Reworking a minibinder against a Heimdallarchaeum Mrr domain protein

The target was the restriction endonuclease type IV Mrr domain-containing protein from Heimdallarchaeum, possibly just one domain of it.

Target sequence: MRPMEAKQVLRDQFNERKLNISENVRIRMGRKDYRVDFYLKDYKIGIITLDWNRTIPVSKILQLERVKQALKLKKLILVCNSISENAKEFLTYRNQINIQVVHSSEIEKLERKIDDFVS

Starting binder: NSEEELEKARRQLLEIAEKGMIAAVKVIEKSKDPEDAVRAYRLLEAIYEQMKNDEDFEAEGFKELMKEMKKVLIEVINQ

Predicted structure:
Amino acid sequence: MRPMEAKQVLRDQFNERKLNISENVRIRMGRKDYRVDFYLKDYKIGIITLDWNRTIPVSKILQLERVKQALKLKKLILVCNSISENAKEFLTYRNQINIQVVHSSEIEKLERKIDDFVS
Amino acid sequence: NSEEELEKARRQLLEIAEKGMIAAVKVIEKSKDPEDAVRAYRLLEAIYEQMKNDEDFEAEGFKELMKEMKKVLIEVINQ
Repeated sequence: MRPMEAKQVLRDQFNERKLNISENVRIRMGRKDYRVDFYLKDYKIGIITLDWNRTIPVSKILQLERVKQALKLKKLILVCNSISENAKEFLTYRNQINIQVVHSSEIEKLERKIDDFVS
Repeated sequence: NSEEELEKARRQLLEIAEKGMIAAVKVIEKSKDPEDAVRAYRLLEAIYEQMKNDEDFEAEGFKELMKEMKKVLIEVINQ
């Protein structure tokens, strides 16, 4: 499943659960604009989908941490195809960053995590 | 062709820089030896200067990490 297809599945699941979400929340940081695809304000969770064919590098994780801080999120969920081994090691070592990676093929895992948080 | 080879080399350099960054962060946060921590921080500075103009290198995020590591370094030096 591609990240863009996972985005539609997530939208349908959020609507079924009647969660209060905001879509396509924009934030400007310096001269760059960033988009958070879903924002669950009541839980301060942001979800970003990246439809990249290559692995997501550490430097992108650092950029996402800045987005998380600017929106004062408790958690940022990155939905993507894959992250680099360096990015996996960085997130494991720096677990306080609280950025969770979900492969777009494992959308059931994200649903379960959201259920745990809201229950 | 040479353009494809340059792109491959650029991606390899990015991966090496990221490995160096992770190693340096670990030394700064775990070392009880100020000289090792200073040396690791200088590696972060060198990586930044080498990579800051690469379009795939998120230089601003890296600078924020360096600010965090500098605070940790100062704590190590002052112990």

Every structure and every verdict on binding here came from computation, not from experiment.

The first mutant was K26F/K30A/F62E. The binder's Lys26 had formed a salt bridge with target Glu89 and, like Lys30, leaned on target Tyr93, while Phe62 touched target Leu62. The replacements were predicted to make a far looser binder than the start. No reliable pose emerged, but losing a salt bridge and putting a charge beside a leucine were both plausible costs.

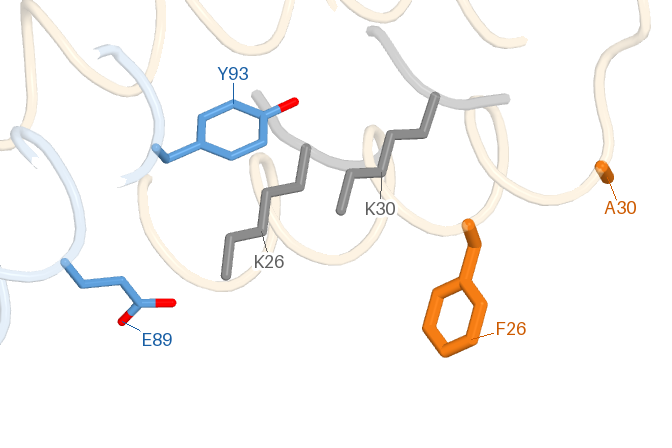
K26F and K30A laid onto the earlier pose near target Glu89 and Tyr93, with old side chains gray, new ones orange and target residues blue. Here and below, any dashes link polar atoms that lie close in one sampled model; a bond that most other predictions lack is treated as absent in the text.

E60A/F62A/E68D changed the binder's third helix, where Glu60 paired with target Arg66, Phe62 met target Leu62 and Glu68 paired with target Arg94. Checked in silico, it looked like a downgrade. Its placement was uncertain, though the shorter side chains may have fallen short of their partners.

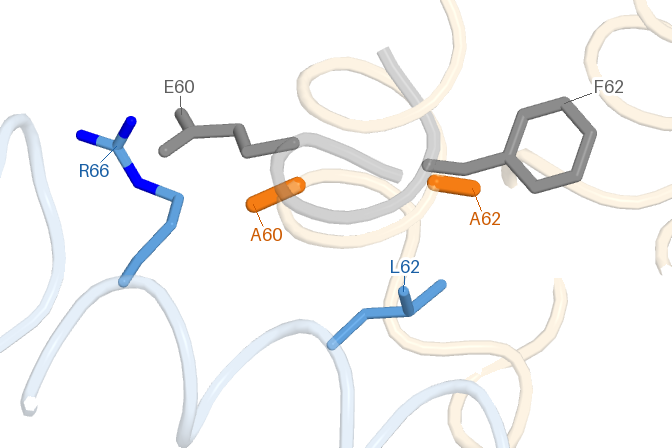
E60A and F62A with target Leu62 and Arg66.

Next came E18P/E64A/E68A. Binder Glu18 had rested against target Pro57, Val58 and Asn86 and hydrogen-bonded to the Val58 backbone, while Glu64 and Glu68 met target Arg66 and Arg94. With these replacements, predicted binding became much weaker, with no dependable pose. Proline could have disrupted the first helix, but three acidic groups vanished too.

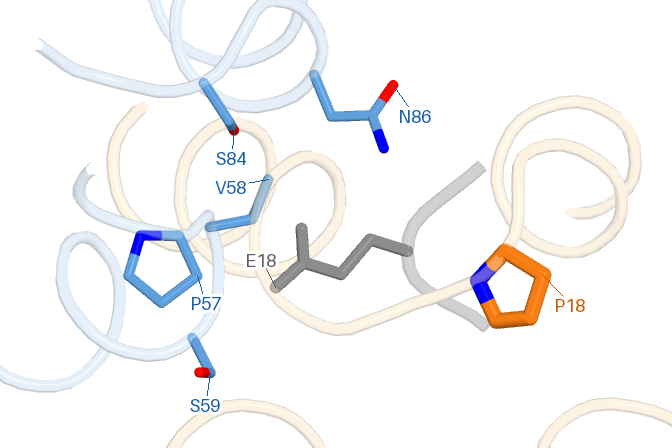
E18P laid onto the earlier pose near target Pro57, Val58 and Asn86.

E15Y/E18F/E68W put aromatic rings in place of binder Glu18, Glu68 and Glu15, the last of which made a backbone hydrogen bond with target Asn86. The computed consequence for complex formation was a large loss. The binder could not be placed with confidence, perhaps because bulky rings suited these polar contacts poorly.

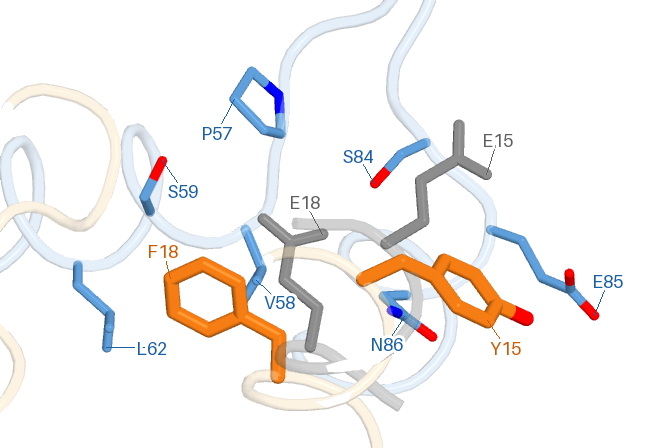
E18F and E15Y with target Pro57, Val58 and Asn86.

E15D shortened the same binder residue beside target Asn86 by one carbon. It was expected to make a tighter binder than the start. Asp15 kept the backbone hydrogen bond and added another to Asn86, suggesting that the shorter side chain positioned its carboxylate better. This became the best design so far.

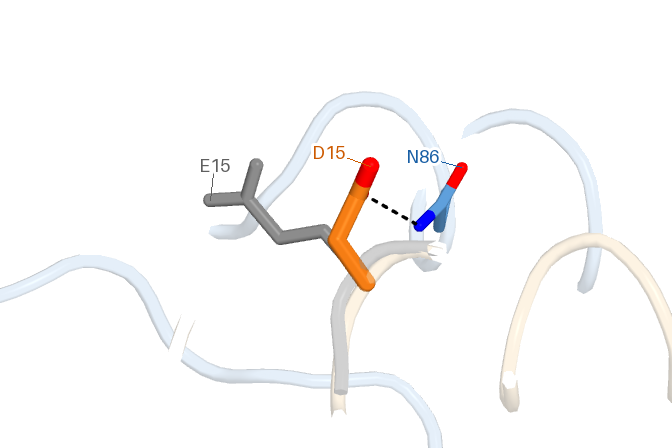
E15D with target Asn86.

E18K reversed the charge of binder Glu18, which now hydrogen-bonded to the backbone of target Val58 and Ser59. In silico, this looked like a major downgrade, and no trustworthy pose formed. Exposed backbone NH groups at the start of a helix welcome a carboxylate, and lysine presumably could not stand in.

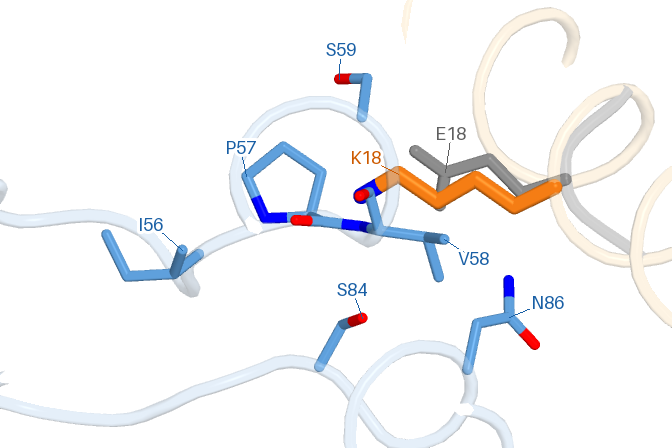
E18K laid onto the earlier pose near target Val58, Ser59 and Asn86.

K26N/E29I/E58D altered binder Lys26, the partner of target Glu89, along with Glu29, hydrogen-bonded to target Tyr93, and Glu58, which lay against target Ser59 and Gln63. Once these were introduced, the modelled binder became far weaker. Several polar contacts were at stake, but without a credible pose none could be singled out.

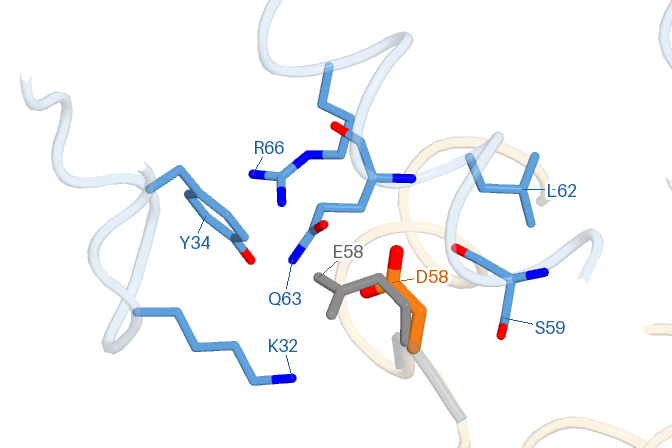
E58D laid onto the earlier pose near target Lys32, Ser59 and Gln63.

E18L gave the binder a nonpolar residue of similar size where Glu18 met target Pro57, Val58, Ser59 and Asn86. The predicted result was a large loss, with the pose unresolved. Leucine's side chain cannot hydrogen-bond, so filling the space was apparently not enough.

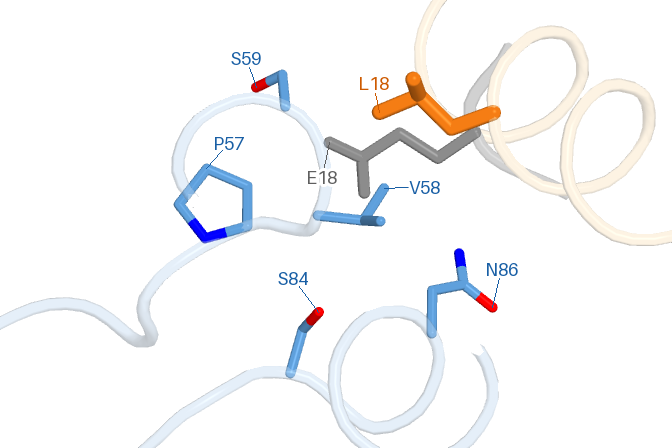
E18L with target Pro57, Val58, Ser59 and Asn86.

G61A added a methyl group where the binder's glycine only grazed target Leu62 and Arg66. The mutant was predicted to bind more tightly than the best design so far. Ala61 nestled against target Leu62 and Gln63, and binder Glu58 gained a salt bridge with target Lys60. Alanine probably filled a small gap and steadied the third helix. It was carried forward.

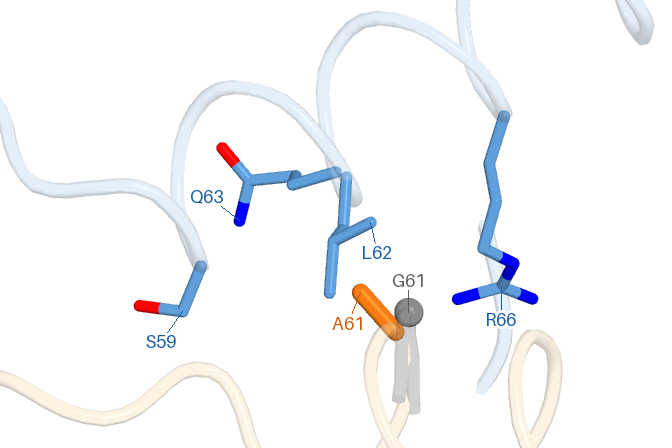
G61A with target Leu62, Gln63 and Arg66.

E29K reversed a binder charge that had formed a salt bridge with target Arg94 while hydrogen-bonding to and resting on target Tyr93. The computational check pointed to a steep downgrade. Lys29 still touched Tyr93, but both polar bonds disappeared, as did binder Lys30's contact with the ring. A positive charge was probably unwelcome so near Arg94.

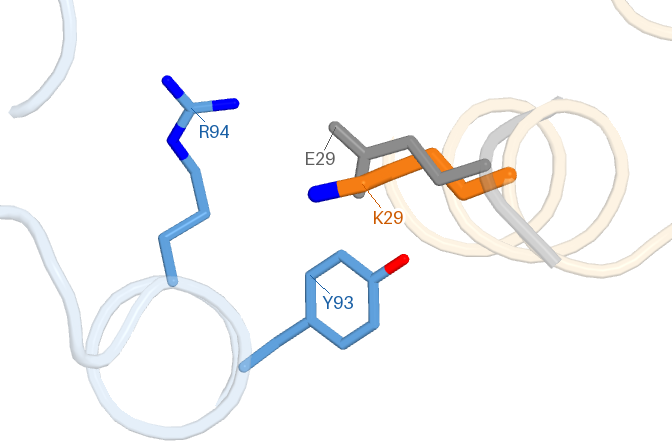
E29K with target Tyr93 and Arg94.

In K30E/D33N/L65F, the outgoing binder residues were Lys30 on target Tyr93, Leu65 on target Leu62, and Asp33, which had no lasting target contact. Once these replacements were in, predicted binding became tighter. Glu30 both touched and hydrogen-bonded to Tyr93, Phe65 spread across target Leu62, Phe90 and Arg94, and Asn33 stayed clear. Binder Met21 and Phe57 gained contacts with target Leu62 and Ser59 respectively, though Glu29 no longer rested on Tyr93. The added hydrogen bond and fuller hydrophobic packing may both have helped, but their shares could not be separated. All three replacements were kept.

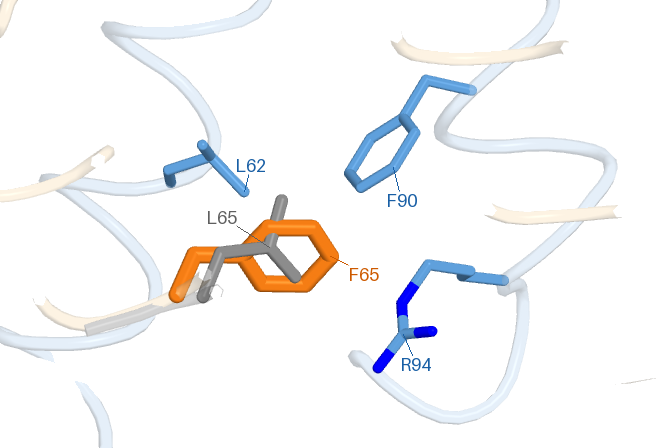
L65F with target Leu62, Phe90 and Arg94.

I22V trimmed a binder side chain lying against target Asn86, Glu89 and Phe90. The computed effect on complex formation was about nil. Val22 lost Asn86 but held the other two, which apparently sufficed, even as binder Asp56 lost its backbone hydrogen bond with target Ser59 and Phe65 left target Arg94. Ile22 stayed.

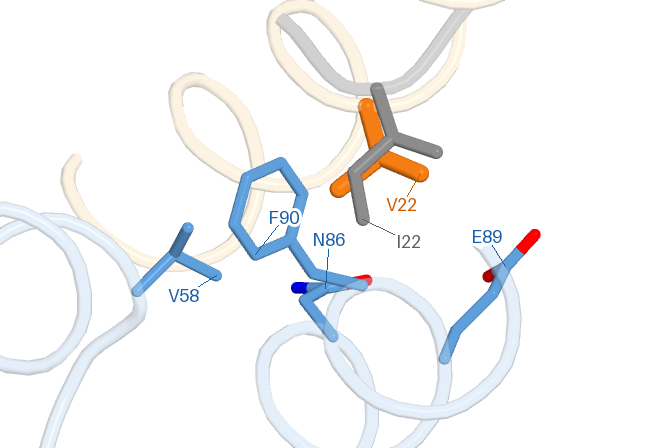
I22V with target Asn86, Glu89 and Phe90.

A61W greatly enlarged the binder residue touching target Leu62 and Gln63. It was predicted to make a much looser binder than the best design so far. Trp61 reached target Met29, Tyr34, Gln63 and Arg66, even hydrogen-bonding to Tyr34, but binder Met21 lost target Leu62, and Phe57 and Glu58 lost contacts with target Ser59. The ring seemed to pry the binder from its seat at a spot with room for only a small group.

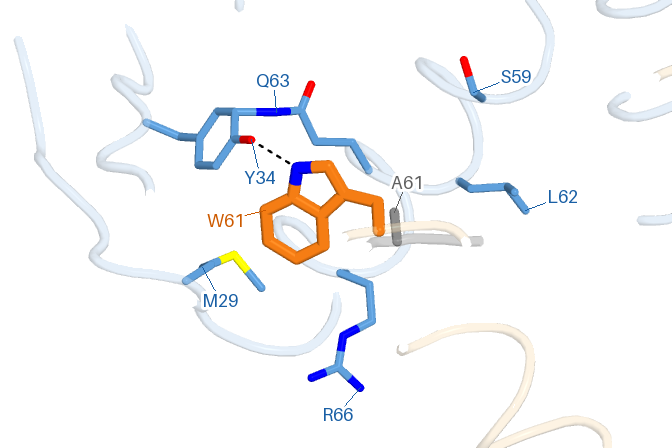
A61W with target Met29, Tyr34, Gln63 and Arg66.

E18L was then tried on the updated binder, where Glu18 hydrogen-bonded to target Asn86 and the Val58 backbone. In silico, it again looked like a severe downgrade. Leu18 touched target Val58 and Ser59 without either bond, and binder Met21, Asp56 and Phe57 all lost packing. This suggested that the carboxylate anchored the wider interface.

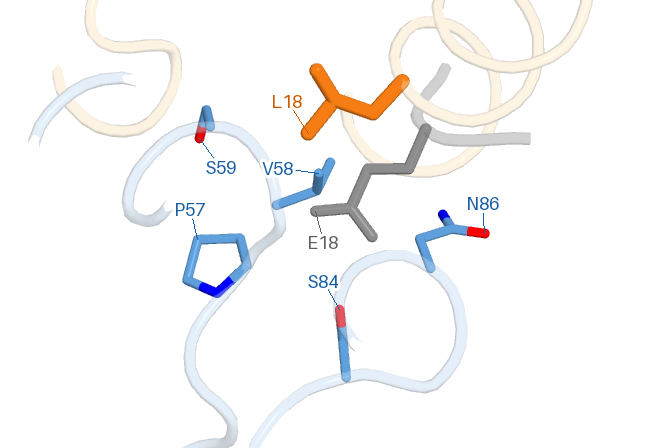
E18L with target Pro57, Val58, Ser59 and Asn86.

S31T changed a binder loop residue with no persistent target contact. With it, the binder was predicted to be neither tighter nor weaker. Thr31 also stayed off the target, which probably explained the tie. Elsewhere, binder Arg10 came near the like-charged target Arg54, and Asp56 lost its bond with target Ser59. Ser31 was retained.

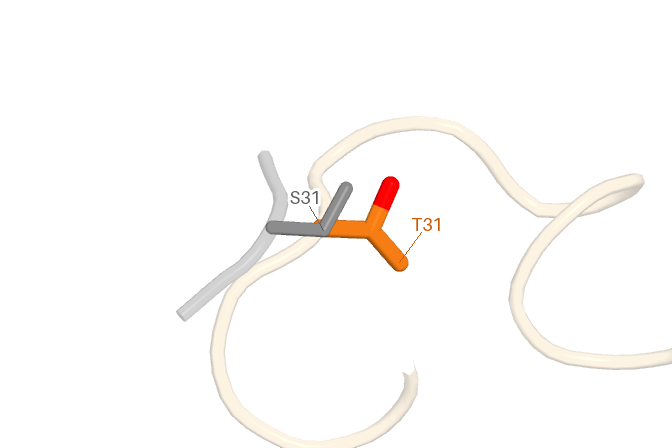
S31T, with no target residue close enough to draw.

M21W/I22R/F65V replaced binder Met21, which lay on target Val58, Leu62 and Phe90, and Ile22 and Phe65, which also touched Phe90. The modelled consequence was a heavy loss, with no convincing pose. Added bulk, a new charge or reduced coverage could each have spoiled this hydrophobic patch.

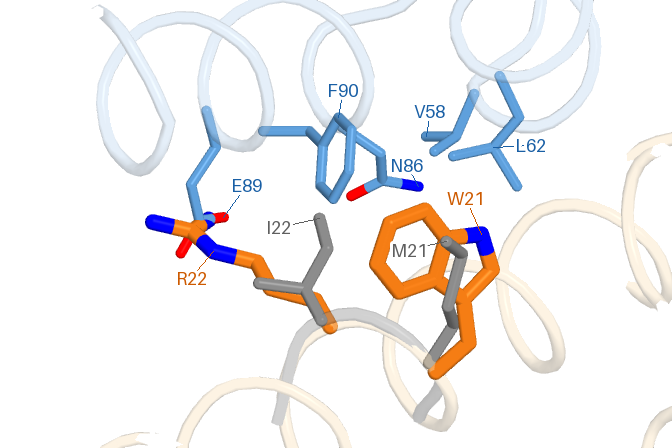
I22R and M21W laid onto the earlier pose near target Val58, Leu62 and Phe90.

D56E lengthened a binder loop residue that formed a salt bridge with target Arg54 and a backbone hydrogen bond with target Ser59. It left predicted binding about the same as in the best design so far. Glu56 kept the salt bridge, though the Ser59 bond and binder Glu58's hydrogen bond to target Gln63 went. The charge seemed to matter more than the length, and Asp56 remained.

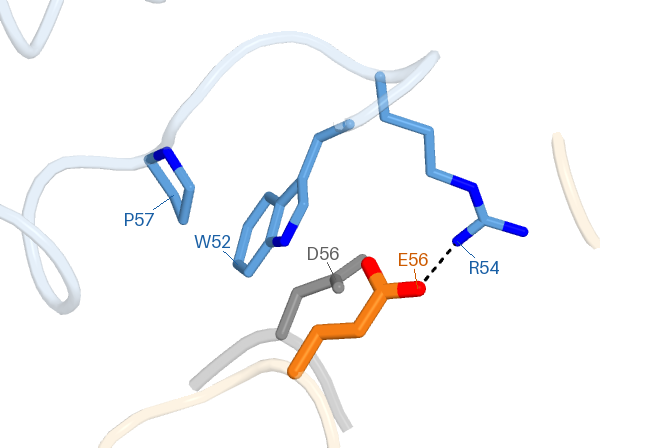
D56E with target Trp52, Arg54 and Pro57.

The best design overall carried E15D/K30E/D33N/G61A/L65F. It was predicted to bind far better than the start, with a confidently modelled interface.

Final binder: NSEEELEKARRQLLDIAEKGMIAAVKVIEESKNPEDAVRAYRLLEAIYEQMKNDEDFEAEAFKEFMKEMKKVLIEVINQ

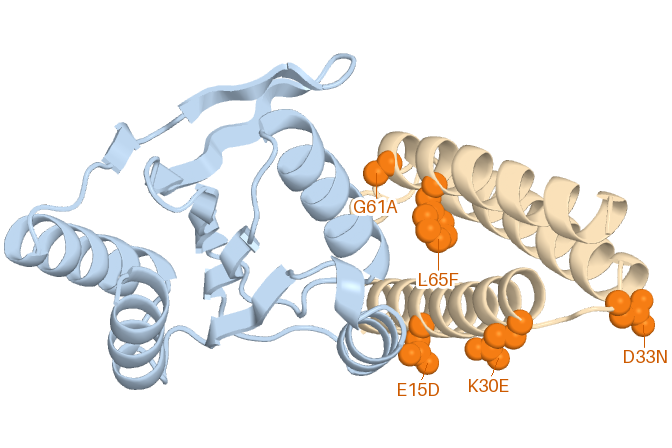
The final complex, with the target pale blue, the binder pale orange and side chains that differ from the start as orange spheres.

For this target, the predictions favored a hydrophobic center ringed by well-placed polar groups. Target Val58, Leu62 and Phe90 were covered by binder Met21, Ile22, Phe62 and Phe65, with valine tolerated at 22 and alanine preferred to glycine or tryptophan at 61. Binder Glu18 at the target's Val58 backbone was favored over every alternative tried, and Asp15 suited target Asn86. Around target Tyr93, the preferred design used Glu29 and Glu30, with Glu29 also pairing with target Arg94 and Lys26 with target Glu89. In the binder's loop, either acid at 56 served target Arg54, and Glu58 met target Lys32 and Lys60. The predictions argued against removing the carboxylate at 18, placing a positive charge at 29, or crowding 61, where new contacts came at the expense of established ones.